The target is a superoxide dismutase copper/zinc binding domain-containing protein from Microascaceae, possibly a single domain of it.

Target sequence: MCGHEITPKPRGGALAALNRPIHHDGLAVQGDLIFHSPGSPKSMTATHMRLTPSTSTNDYFQNYVIVIHEMGDLSRGVGECGHFCEFPLQSPPGTPEIDVALSRPVSLEVSNDGIIGRRVSLYSASPTTSRQLVAEGIIGFNMI

Starting minibinder sequence: SKAYEEGRKALAEALEKSAEDIIKAIKKEDRRYVNALNVKLFKEIKEKGVSEEEAFELLEEFFEVARRIVREKEAAQ

Every structure here is computed rather than measured, as is every verdict on whether a change strengthens binding, weakens it or leaves it alone.

What happens with N to S at position 38, in the binder's second helix? The starting design, our first reference, has no reliable placement on the target, so N38 has no contacts to assign.

Result: The change is predicted to be harmless but no help. The variant also lacks a settled position, so we learn little about this site.

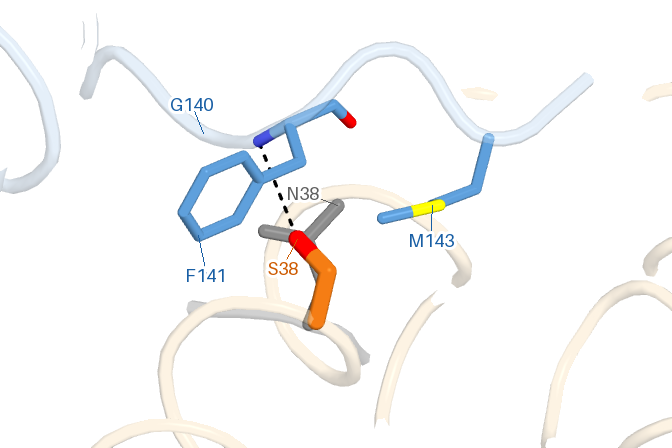
N to S at position 38 beside target G140, F141 and M143, with the old side chain gray, the new one orange and target residues blue. Throughout, dashed lines are the polar contacts of just the one model drawn; the text goes by what most predictions agree on, which may be fewer bonds.

What about D to M at position 30, a binder loop residue that likewise has no assignable partners?

Result: This variant scores below the reference. Trading a charge for a hydrophobic side chain yields no dependable complex, so there are no contacts to explain the drop.

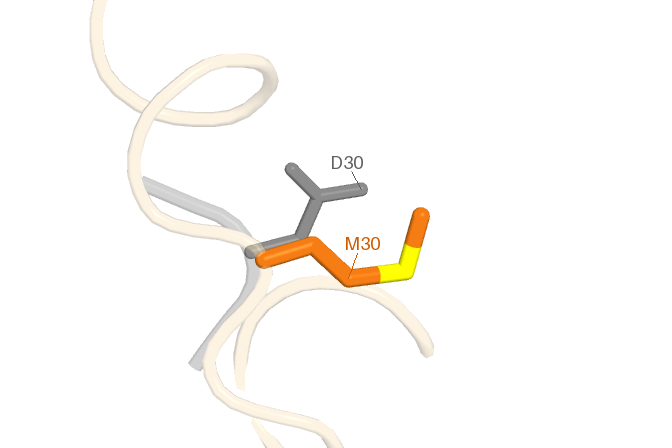
D to M at position 30, with the old binder overlaid on the new pose and no target residue close enough to draw.

How does the still unplaced binder respond to F to M at position 42, in its second helix?

Result: Binding is predicted to improve greatly, and this variant becomes the reference. The binder now has a well-defined position, with M42 resting against target V110 and F141. A flexible hydrophobic chain probably fits between them better than a rigid ring.

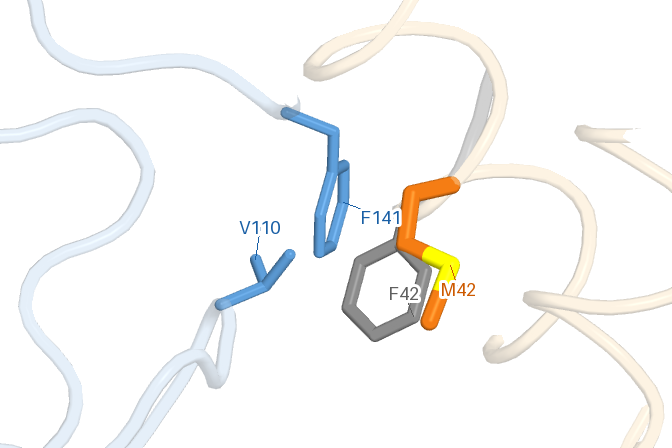
F to M at position 42 beside target V110 and F141, with the old binder overlaid on the new pose.

What follows from N to H at position 38? Binder N38 now lies against target F141 and hydrogen bonds to its backbone.

Result: The variant is far less likely to bind, by the model, and loses its defined placement. A histidine ring may be too bulky to reach that backbone as the asparagine amide does.

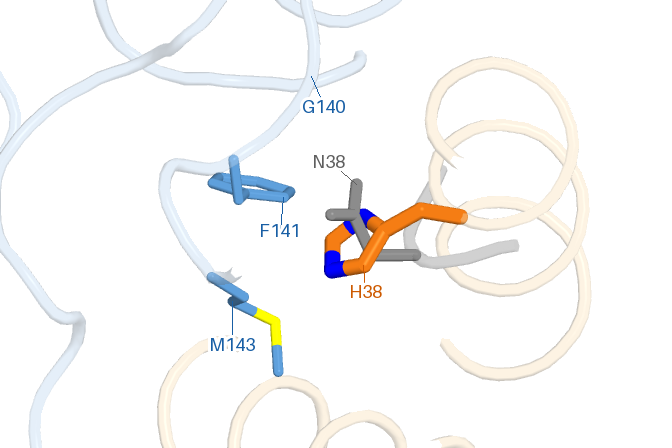
N to H at position 38, with target G140, F141 and M143.

Suppose we combine N to R at position 35, E to R at position 52 and F to Y at position 56? Binder N35 lies over target G140 and hydrogen bonds to the backbone of L15 and I138. In the third helix, E52 touches target E109, and F56 meets target M44, F141 and M143.

Result: Together these changes are expected to hurt badly, and no reliable complex remains. Arginine may crowd the strands at position 35, but this variant cannot separate the three effects.

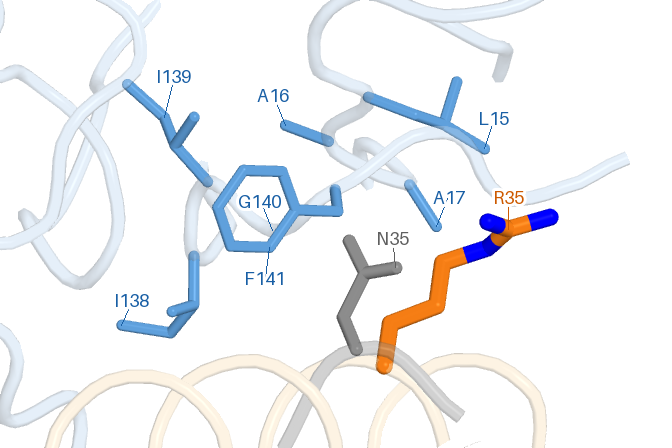
N to R at position 35, with target L15, A17, I138, G140 and their neighbors.

What does F to M at position 56 do, given the ring's contacts with target M44, F141 and M143?

Result: The variant scores about level with the reference, which stays. M56 keeps only the contact with F141, suggesting that this hydrophobic patch does not strictly require a ring.

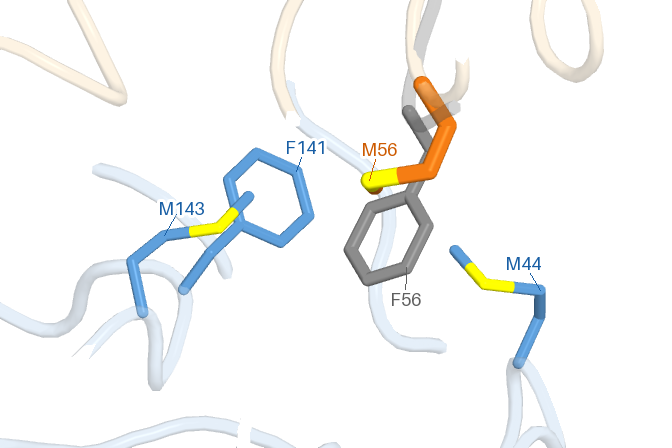
F to M at position 56, with target M44, F141 and M143.

Where does E to L at position 60 lead? This glutamate in the binder's third helix only grazes target M143.

Result: The change is predicted to impair binding. L60 does settle against M143, so the contacts do not explain the loss. An added hydrophobic contact is no guarantee of a better design.

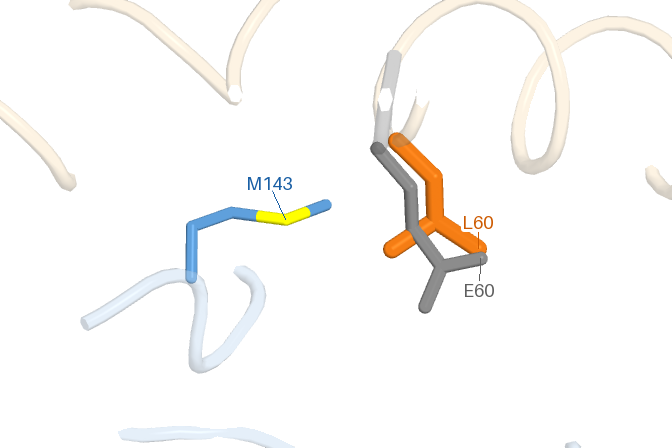
E to L at position 60, with target M143.

How about R to K at position 31, in the second helix? Binder R31 rests on target L15, A17 and I144 and forms a salt bridge with target D32, but it also sits near the positive target K9.

Result: This variant scores above the reference and replaces it. K31 keeps the packing and the salt bridge, fits against D32, and no longer lies close to K9. Binder R32 also gains a hydrogen bond to the backbone of target E136. The smaller side chain probably preserves the attraction while easing the repulsion.

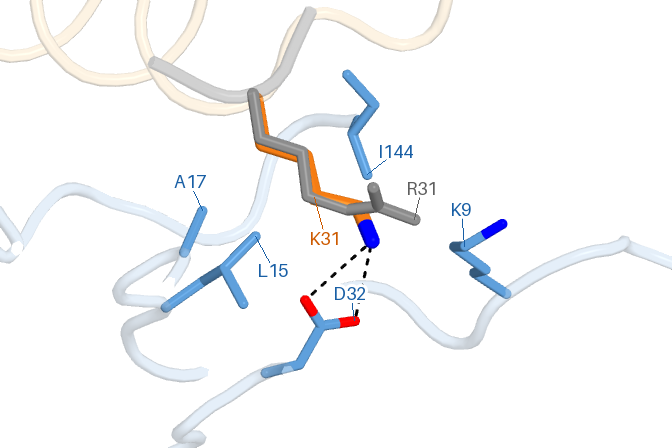
R to K at position 31, with target K9, L15, A17, D32 and I144.

And K to L at position 31? The lysine touches target L15, A17 and I144 while pairing with target D32.

Result: The change is predicted to be very harmful, leaving the binder without a credible position. Leucine could suit the nonpolar neighbors but cannot pair with D32, so the charge appears to matter.

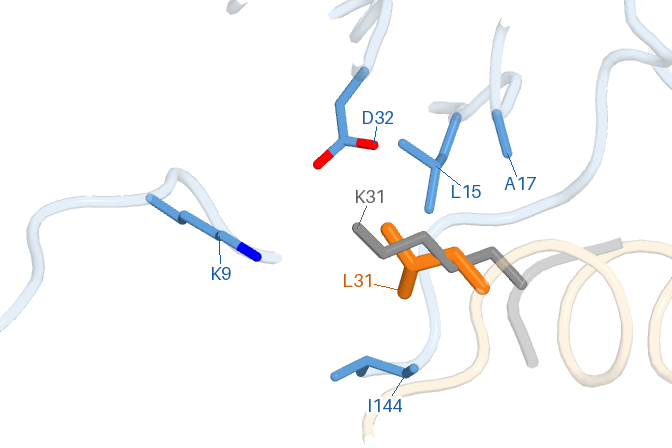
K to L at position 31, with target K9, L15, A17, D32 and I144.

What comes of reversing the charge next door, with R to E at position 32? Binder R32 hydrogen bonds to the backbone of target E136.

Result: Predicted binding is essentially unchanged, and the reference stands. E32 hydrogen bonds to target N19 instead, so one polar contact seems able to replace another here.

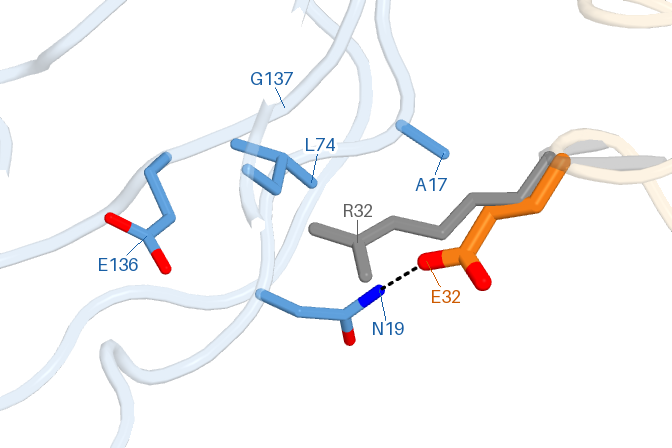
R to E at position 32, with target A17, N19, L74, E136 and G137.

What is the effect of N to H at position 35 alone? In the current reference, N35 lies over target G140 and hydrogen bonds to the backbone of target L15.

Result: This variant scores far below the reference and has no stable placement. As in the variant containing R35, a larger residue probably finds too little room where the helix meets the target's strands.

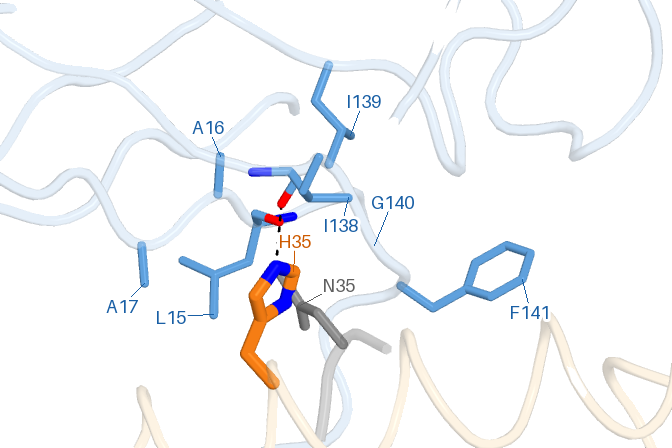
N to H at position 35, with target L15, A17, I138, G140 and their neighbors.

How does the binder fare with E to R at position 29, K to L at position 43 and F to W at position 56? Loop residue E29 touches target I144, K43 touches target V110, and F56 meets target M44, F141 and M143.

Result: The combination is predicted to impair binding severely. L43 keeps V110, but R29 only brushes I144, W56 loses M44, and binder R67 leaves target R11. Tryptophan may be too large, or arginine unwelcome near target K9, though no single change can be blamed.

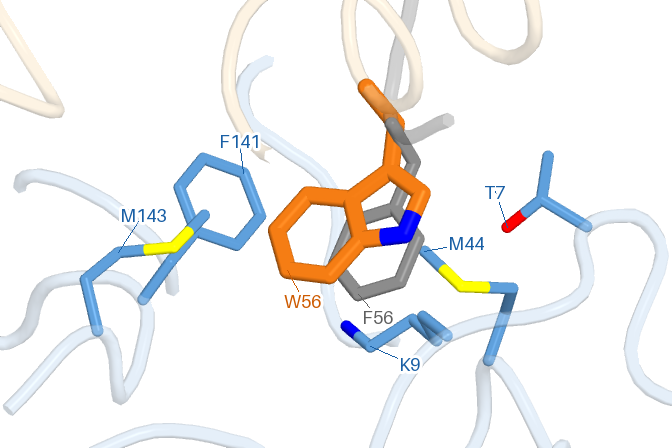
F to W at position 56, with target T7, K9, M44, F141 and M143.

What about V to I at position 34, where the binder's second helix rests on target I144?

Result: The change is predicted to be neutral and is not kept. I34 touches the same residue, and its extra carbon apparently adds little.

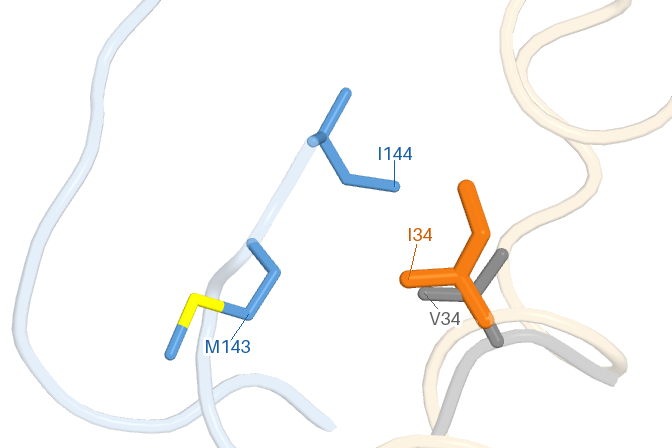
V to I at position 34, with target M143 and I144.

What if we make N to A at position 35, A to V at position 36 and F to Y at position 56? N35 meets target G140 and the L15 backbone, A36 has no lasting target contact, and F56 sits on target M44, F141 and M143.

Result: This variant is more likely to bind, by the model, and becomes the reference with all three changes. A35 gives up the hydrogen bond and only skims target L15, I138 and G140. V36 now packs against I138, Y56 keeps the old ring's partners, and binder R32 reaches target L74. A small residue at 35 and a larger one at 36 may seat the helix better, but the credit belongs to the set. Tyrosine at 56 is evidently acceptable here, which makes it a less likely culprit in the earlier variant with R35 and R52.

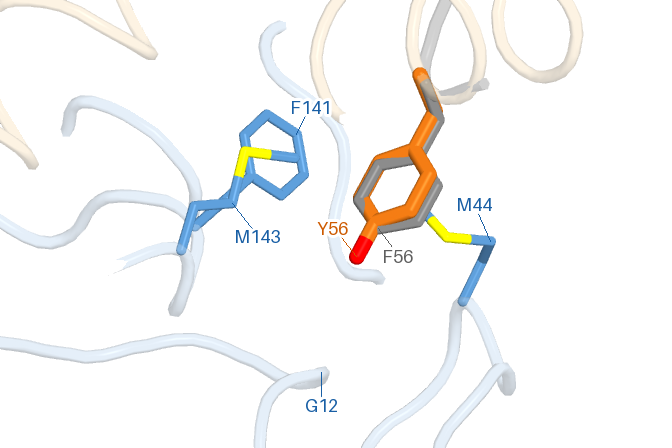
F to Y at position 56, with target G12, M44, F141 and M143.

What does K to Y at position 31 bring? K31 now lies against target L15 and I144 and keeps its salt bridge with target D32.

Result: The change is expected to hurt greatly. Y31 packs against L15, A17 and I144, but the bridge to D32 is gone. Binder E29 also loses a salt bridge with target K9, and binder R32 loses target L74 and E136. A new bridge from binder E60 to target R11 does not compensate. As with leucine, packing seems a poor substitute for the positive charge.

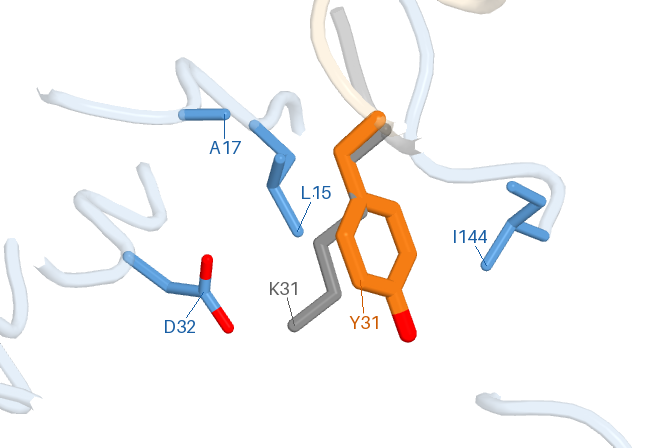
K to Y at position 31, with target L15, A17, D32 and I144.

What happens with E to W at position 29, V to H at position 39 and K to M at position 43? Binder E29 pairs with target K9, V39 lies on target G117, and K43 touches target V110.

Result: The variant scores far below the reference, with no trustworthy placement. Losing the charge pair or crowding the glycine could each contribute, but neither is tested alone.

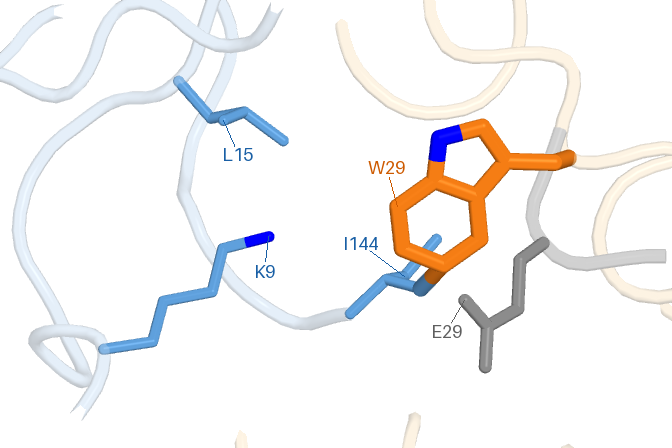
E to W at position 29, with target K9, L15 and I144.

The best design overall carries K31, A35, V36, M42 and Y56. It scores far above the start and has a confidently predicted interface.

Final sequence: SKAYEEGRKALAEALEKSAEDIIKAIKKEDKRYVAVLNVKLMKEIKEKGVSEEEAYELLEEFFEVARRIVREKEAAQ

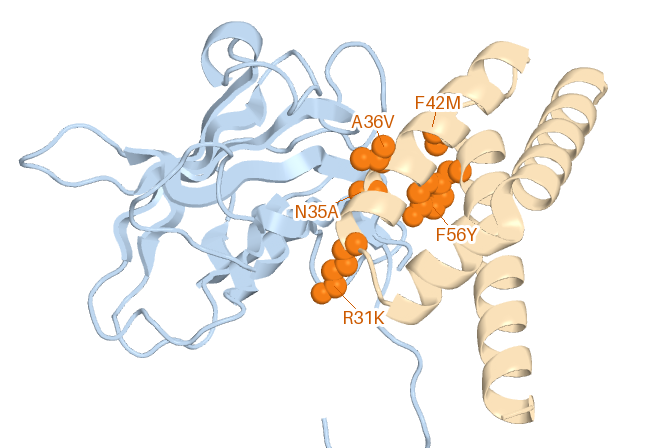
The final complex, with the target pale blue, the binder pale orange and side chains that differ from the start as orange spheres.

So what does this target want? The predictions favor a hydrophobic core around target F141 and M143. Binder position 42 does much better with methionine than phenylalanine against V110 and F141. Position 56 takes phenylalanine, methionine or tyrosine, with binder L59 and F63 covering more of the patch. Valine or isoleucine at 34 suits target I144.

Along the target's strands, the predictions favor compact side chains: asparagine at 38 to hydrogen bond with the F141 backbone, alanine or asparagine at 35, and valines at 36 and 39, though these valines are never tested singly. At 31 they favor a positive charge facing target D32, with lysine ahead of arginine. Binder E29 pairs with target K9 and R67 hydrogen bonds to the M143 backbone, while binder position 32 accepts either charge.

The changes to avoid, by the model, are histidine at 35 or 38, leucine or tyrosine at 31, and leucine at 60. Arginine at 35, tryptophan at 56 and replacements for E29 deserve caution, although they appear only in combinations.